# Fitting a minibinder to an NlpC/P60 family protein

The surface our binder covers is mostly loops, with a little helix, and it offers a number of aliphatic and aromatic side chains. It belongs to an NlpC/P60 family protein from Enterobacterales. The 69-residue minibinder meets it mainly with a helix and two strands.

Target sequence: MNVIAPCGVEIPLEGRAYAFGVFDCWTLCRDYLKREFGVNMDLCAHLHVPNWWNGDKDILSDNFESQGLVKMPHGTEPKKGDLFFMKIGAKMPDHCAVYVGDNLILHHQTNRLSSKAIYGGMYRKCTVHHLRHRDLL

Starting binder: MKERRRVTVEVKNFDPKKSMPEVGRIVNKASKALRAEGFVPTEINWYPVPSEDGSKRVALRVEYEKEEN

Backbone model:
Amino acid sequence: MNVIAPCGVEIPLEGRAYAFGVFDCWTLCRDYLKREFGVNMDLCAHLHVPNWWNGDKDILSDNFESQGLVKMPHGTEPKKGDLFFMKIGAKMPDHCAVYVGDNLILHHQTNRLSSKAIYGGMYRKCTVHHLRHRDLL
Amino acid sequence: MKERRRVTVEVKNFDPKKSMPEVGRIVNKASKALRAEGFVPTEINWYPVPSEDGSKRVALRVEYEKEEN
Repeated sequence: MNVIAPCGVEIPLEGRAYAFGVFDCWTLCRDYLKREFGVNMDLCAHLHVPNWWNGDKDILSDNFESQGLVKMPHGTEPKKGDLFFMKIGAKMPDHCAVYVGDNLILHHQTNRLSSKAIYGGMYRKCTVHHLRHRDLL
Repeated sequence: MKERRRVTVEVKNFDPKKSMPEVGRIVNKASKALRAEGFVPTEINWYPVPSEDGSKRVALRVEYEKEEN
């Protein structure tokens, strides 16, 4: 359950310390998709579009379409590997998480350790976009 | 030739739960500063570092390249 395995030690996807651009919500989701499905997305994709929530247009789709992500219809049942872009504490979406099955998400909040949480209640309510990689359709 | 930068953090007696807070703090600060100068991370690698006492010693190396766009 690791993207990088230094010196034969697997670093878990849970319990990661936060480091902007290196260990954050996007890189956690990217690492999960690579490990579990062999899906490749750019390490720094979120930094070229610091506000991937930036608009009422297809800007989000355009900015992450190159990563292979497709917006799912509202109400789609979550599937392992799905990404949820969320609006947690900002005016615009500011967080992303990956669905890992069993009604659980894996996510990395700013200045927190990465963790799993039940995908329900507030997290479902805060989800602005439900995305799936085209290789997983 | 693209401008490149590298941040390396070496950890003695690596333990993910005990070591990662300081590693994260160091890398977080460096990454923010580099992003302000136009650099983005392009590789993240962990590799072993030889130790005299046989302790688990690792290094985190982050490579950055200057964004051309």

Every structure and binding effect here is computed, not measured. Each round makes one or more swaps in the template, meaning the best design so far.

## Round 1: P48R

The binder's Pro48, on strand 2, rests against the target's Cys7. Is P48R likely to make the binder stickier?

Result: Yes, likely stickier, and this becomes the template. Arg48 lies against the target's Val9, while the binder's Phe14 and Pro16 pick up target Val9 and Glu10. Proline fits strands poorly, so replacing it may let this region settle closer.

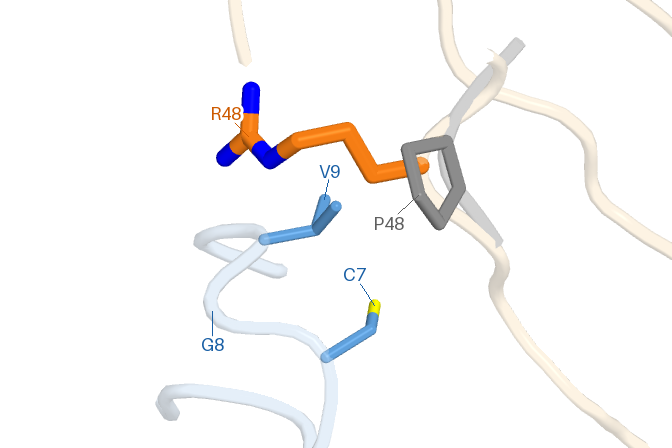
P48R beside target Cys7, Gly8 and Val9, with the old side chain gray, the new one orange and target residues blue. Each close-up shows one of several predicted models, with close polar atoms joined by dashes; only those that persist from model to model count as bonds in the text.

## Round 2: N28D and R48P

Asn28, on the binder's helix, touches the target's Tyr18 and Ala19 and hydrogen-bonds to its Phe20 backbone. Arg48 meets target Val9. Is binding impaired by N28D with R48P?

Result: Yes, it is predicted to be impaired. Asp28 keeps the hydrogen bond but loses target Tyr18, and Pro48 undoes the contacts just gained. The reversion alone could explain the decline.

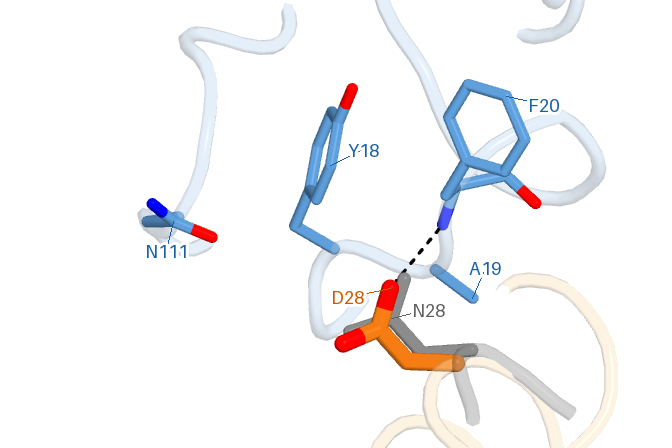
N28D near target Tyr18, Ala19, Phe20 and Asn111.

## Round 3: V27L and N28S

In the binder's helix, Val27 touches target Ala19 and Val22, while Asn28 spans target Tyr18 to Phe20. True or false: the V27L and N28S variant would outperform the template.

Result: False, it is predicted to underperform badly. The model cannot place this binder reliably, leaving no contacts to interpret and no way to single out either swap.

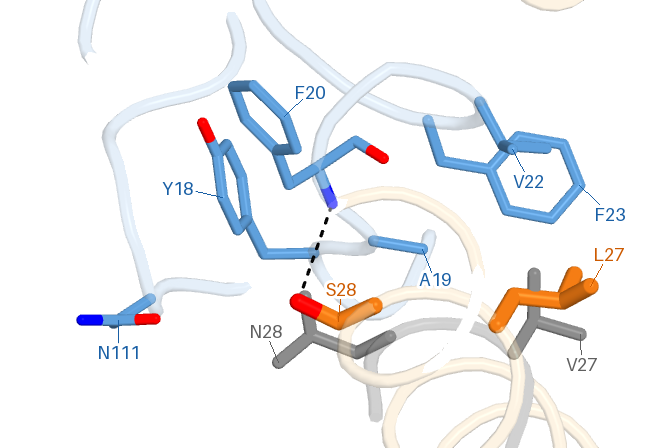
V27L and N28S with target Tyr18, Ala19, Phe20, Val22, Phe23 and Asn111.

## Round 4: E37A

Glu37, on the binder's helix, has no lasting contact with the target. How does E37A stack up against the template?

Result: Roughly level in predicted binding, so Glu37 stays. Alanine finds no partner either, suggesting that this position lies outside the interface.

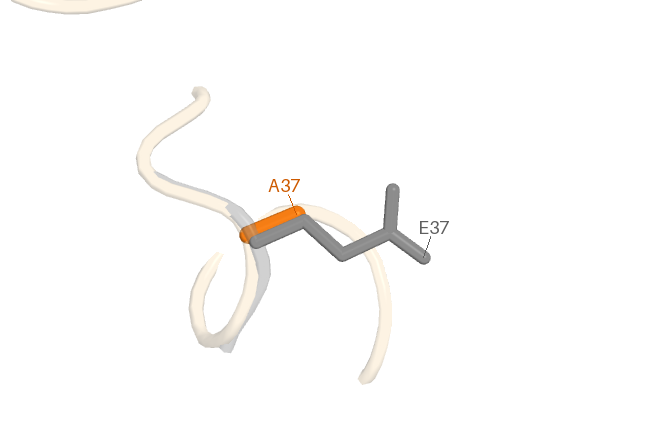
E37A, with no target residue near enough to draw.

## Round 5: F14W

Phe14, in a binder loop, leans on the target's Val9. Can you tell me whether F14W damages the interface?

Result: No, binding likely holds, and the template keeps Phe14. The larger tryptophan retains target Val9, reaches Ile11 and hydrogen-bonds to the Glu10 backbone. Elsewhere, the binder's Ser31 loses its packing against target Phe20, which may offset those gains.

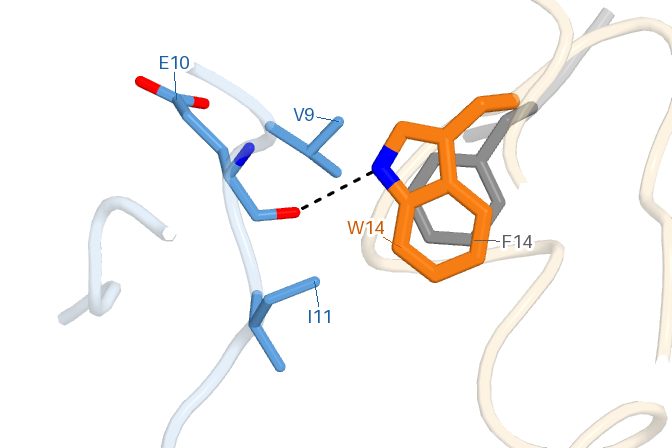
F14W beside target Val9, Glu10 and Ile11.

## Round 6: R35Q and Y64F

The binder's helical Arg35 lies against target Phe20, and Tyr64, on strand 3, grazes target Val22. Are R35Q and Y64F likely to make the binder stickier?

Result: No, likely less sticky. Gln35 still meets target Phe20 and hydrogen-bonds to its backbone, but Phe64 has no steady partner, and the binder's Pro16, Ser31 and Pro41 give up contacts. Either swap could be responsible.

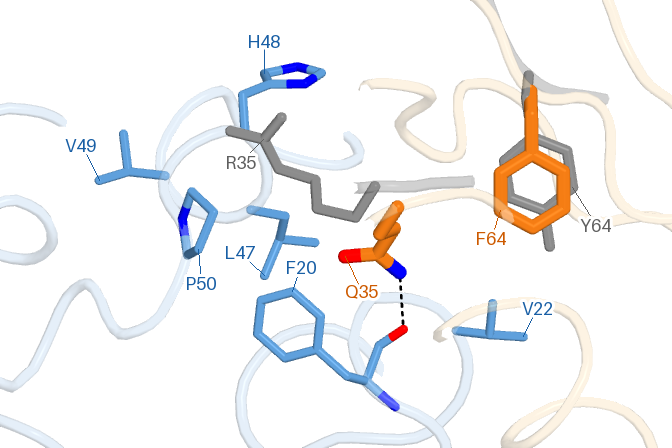
R35Q and Y64F with target Phe20, Val22, Leu47 and His48.

## Round 7: P41A

The binder's Pro41, on strand 2, nestles against target Gly21, Val22 and Leu47. Is binding impaired by P41A?

Result: No, predicted binding is preserved, though the swap is not kept. Alanine only brushes the target, and the binder's Ser31 loses its hydrogen bond to target Phe20. These thinner contacts do not explain the tie.

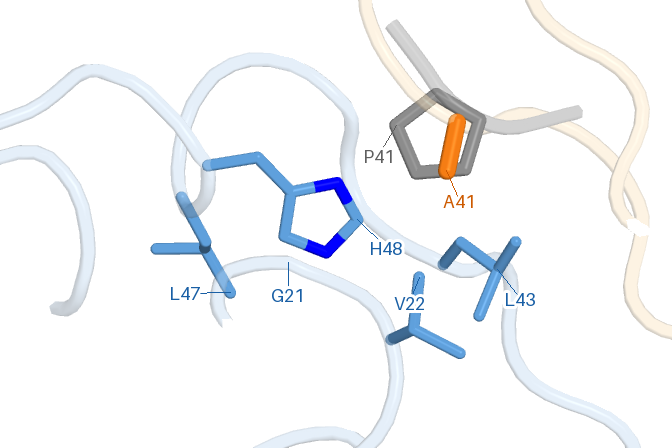
P41A among target Gly21, Val22, Leu43, Leu47 and His48.

## Round 8: E67H

Glu67, in the binder's tail, hydrogen-bonds to the target's His48. True or false: E67H would outperform the template.

Result: False, it is expected to underperform. His67 rests on target His46 instead, and the hydrogen bond disappears. A carboxylate is a good partner for histidine, and the new packing probably does not replace that interaction.

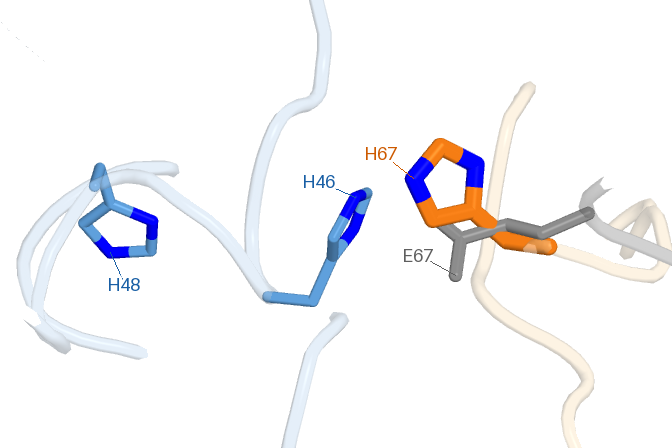
E67H near target His46 and His48.

## Round 9: T42I

The binder's Thr42, on strand 2, skims the target's Leu43. How does T42I stack up against the template?

Result: Roughly level in modelled binding, so Thr42 stays. Isoleucine only grazes target Leu43 and Cys44, probably burying too little nonpolar surface to matter.

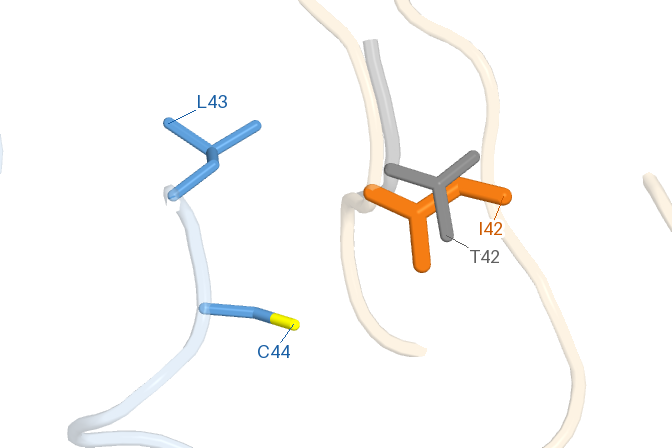
T42I beside target Leu43 and Cys44.

## Round 10: F14W and N28A

The binder's Phe14 touches target Val9. Its Asn28 meets target Tyr18 and Ala19 and hydrogen-bonds to the Phe20 backbone. Can you tell me whether F14W with N28A damages the interface?

Result: No, the pair likely benefits binding, and both swaps join the template. Trp14 meets target Ile11 and hydrogen-bonds to the Glu10 backbone, while Ala28 touches only target Ala19. Since F14W alone ties, N28A makes the difference, by itself or together with tryptophan. Small, helix-favoring alanine may let the binder reseat, as its Pro16, Met20 and Val40 now reach target Pro12, Arg16 and Ala45, respectively.

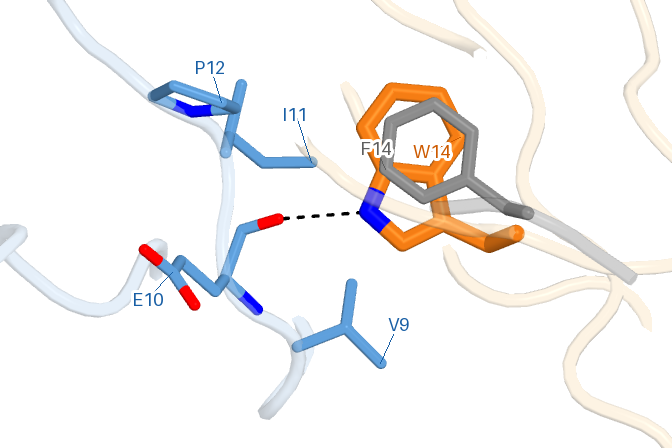
F14W alongside target Val9, Glu10, Ile11 and Pro12.

## Round 11: A28Y and E43R

The binder's Ala28 sits on target Ala19, and Glu43, on strand 2, just reaches target Leu43. Are A28Y and E43R likely to make the binder stickier?

Result: No, likely far less sticky. Both positions keep their partners, so the contacts explain little. Tyrosine may be too bulky here, or the charge reversal may be costly.

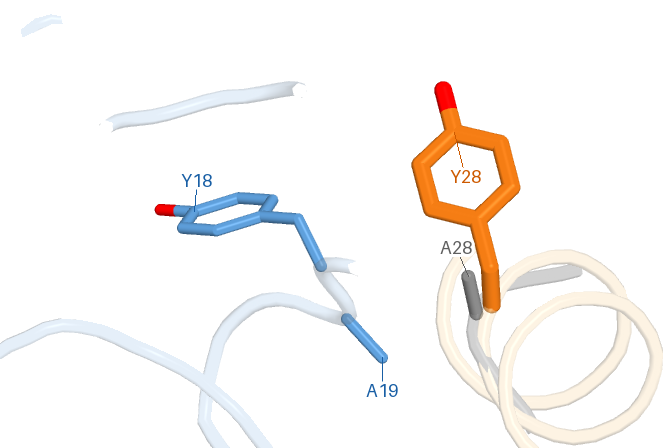
A28Y near target Tyr18 and Ala19.

## Round 12: R35E

The binder's Arg35 covers target Phe20 and, in this template, hydrogen-bonds to the target's His48 backbone. Is binding impaired by R35E?

Result: Yes, computed binding is impaired. Glu35 scarcely reaches Phe20, and the hydrogen bond is gone. Arginine probably suits this spot because it is long, donates hydrogen bonds and brings positive charge to an aromatic ring.

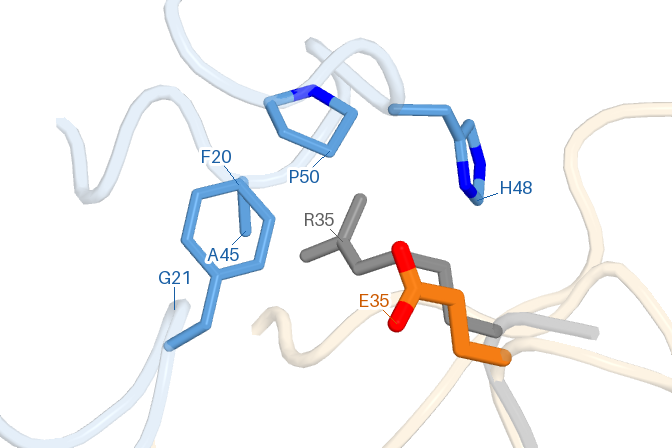
R35E with target Phe20, Gly21, Ala45, His48 and Pro50.

## Round 13: W14Y and P16V

The binder's Trp14 engages target Ile11 and the Glu10 backbone. Pro16, early in the binder's helix, lies on target Glu10 and Pro12. True or false: W14Y with P16V would outperform the template.

Result: False, it is predicted to fall short. Tyr14 makes no lasting contact, and Val16 only skims the target from Val9 to Pro12. The hold on this loop seems to loosen, though the swaps' effects cannot be separated.

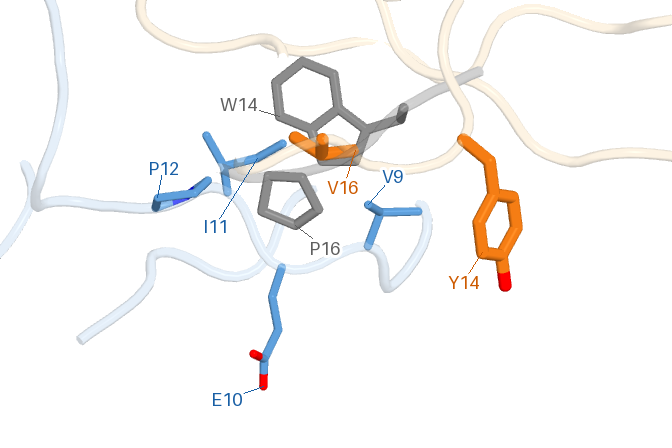
W14Y and P16V beside target Val9, Glu10, Ile11 and Pro12.

## Round 14: L60F

The binder's Leu60, on strand 3, presses against the target's Phe23. How does L60F stack up against the template?

Result: Far behind it in predicted binding. Phe60 touches target Val22 as well as Phe23, but the larger, rigid ring may crowd a space that leucine already fills. An added contact need not mean a better fit.

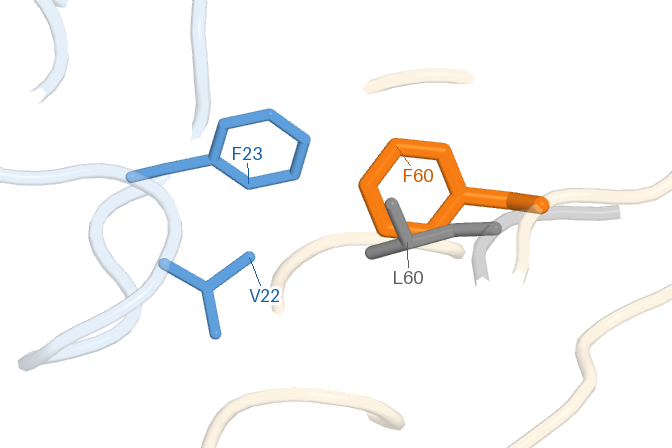
L60F next to target Val22 and Phe23.

## Round 15: K17R

Lys17, on the binder's helix, has no steady partner on the target. Can you tell me whether K17R damages the interface?

Result: Yes, binding likely suffers. Arg17 has no partner either, but the binder's Trp14 loses target Ile11. The effect may be indirect, by a route the contacts do not reveal.

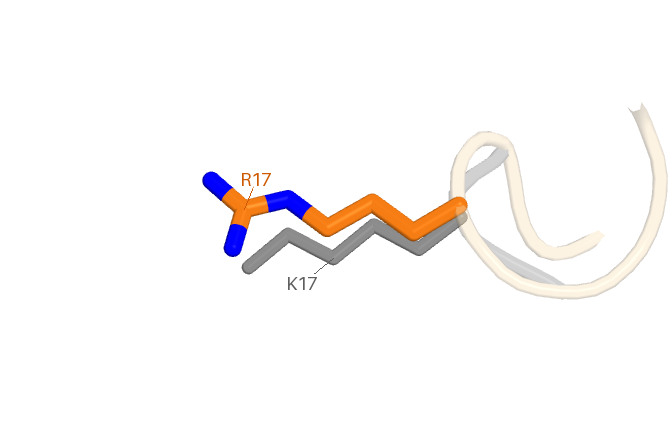
K17R, with no target residue close enough to show.

## Round 16: M20V

Met20, on the binder's helix, touches target Pro12, Arg16 and Phe23. Is M20V likely to make the binder stickier?

Result: Yes, likely stickier, and valine enters the template. Val20 keeps target Pro12 and Arg16 but gives up Phe23. A compact side chain may fit more easily here, and it has less flexibility to lose on binding.

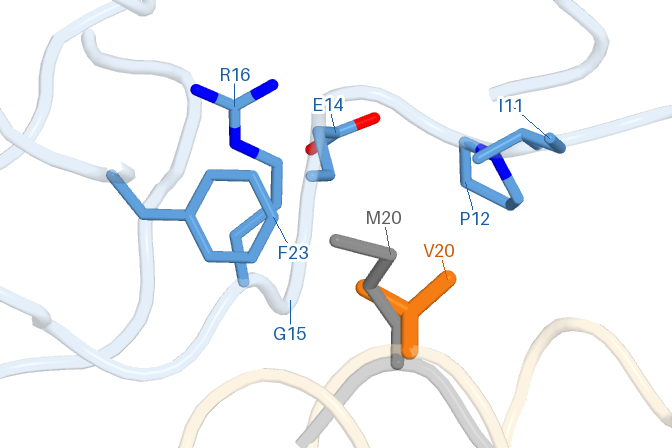
M20V among target Ile11, Pro12, Arg16 and Phe23.

## Round 17: V40L

The binder's Val40, on strand 2, rests on the target's Ala45. Is binding impaired by V40L?

Result: No, it is predicted to be preserved, and Val40 stays. Leucine also reaches target His46, suggesting room for a longer side chain but little reward for one.

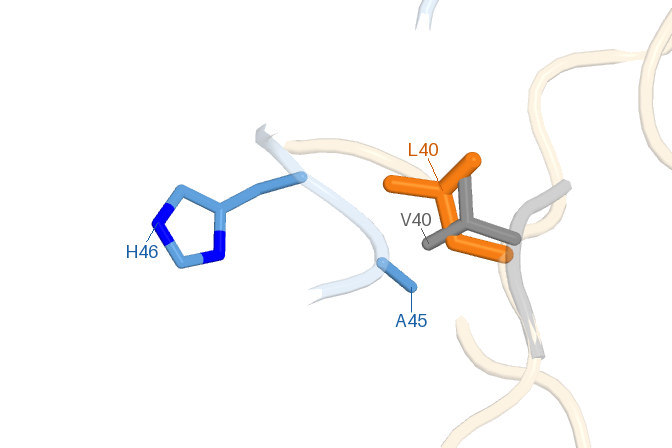
V40L beside target Ala45 and His46.

## What this target wants from a binder

The best design is the template from round 16, carrying F14W, M20V, N28A and P48R. It is predicted to bind far better than the starting binder, with a confidently modelled interface.

Final binder: MKERRRVTVEVKNWDPKKSVPEVGRIVAKASKALRAEGFVPTEINWYRVPSEDGSKRVALRVEYEKEEN

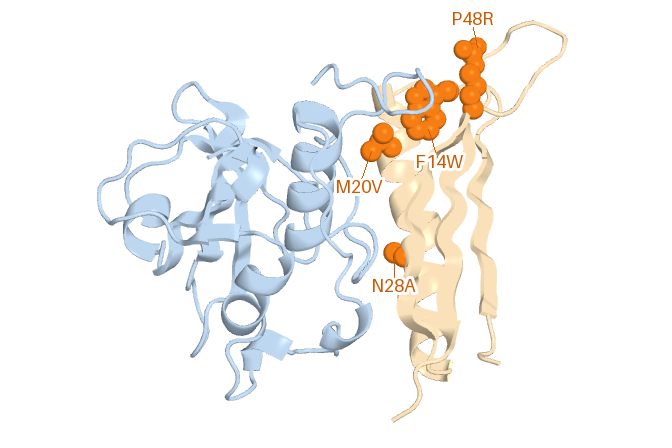
The whole final complex, with the target pale blue, the binder pale orange and side chains that differ from the start as orange spheres.

The predictions favor a nonpolar center, where the binder's Val27, Pro41, Ile44, Trp46, Leu60 and Val62 cover the target's Val22 and Phe23. On the binder's helix they favor compact side chains, valine at 20 and alanine at 28, with a long arginine at 35 against target Phe20.

Along the target loop from Val9 to Pro12, they favor binder arginine over proline at 48, alongside Trp14 and Pro16, although tryptophan brings no gain alone. Glutamate is preferred to histidine at binder position 67, while positions 37, 40, 41 and 42 tolerate the swaps tried without benefit.

The predictions argue against L60F most strongly among single swaps, and also against R35E and K17R. V27L with N28S and A28Y with E43R carry large predicted costs, and R35Q with Y64F and W14Y with P16V smaller ones, each known only as a pair. Overall, the modelled surface seems to reward a close fit more than added bulk.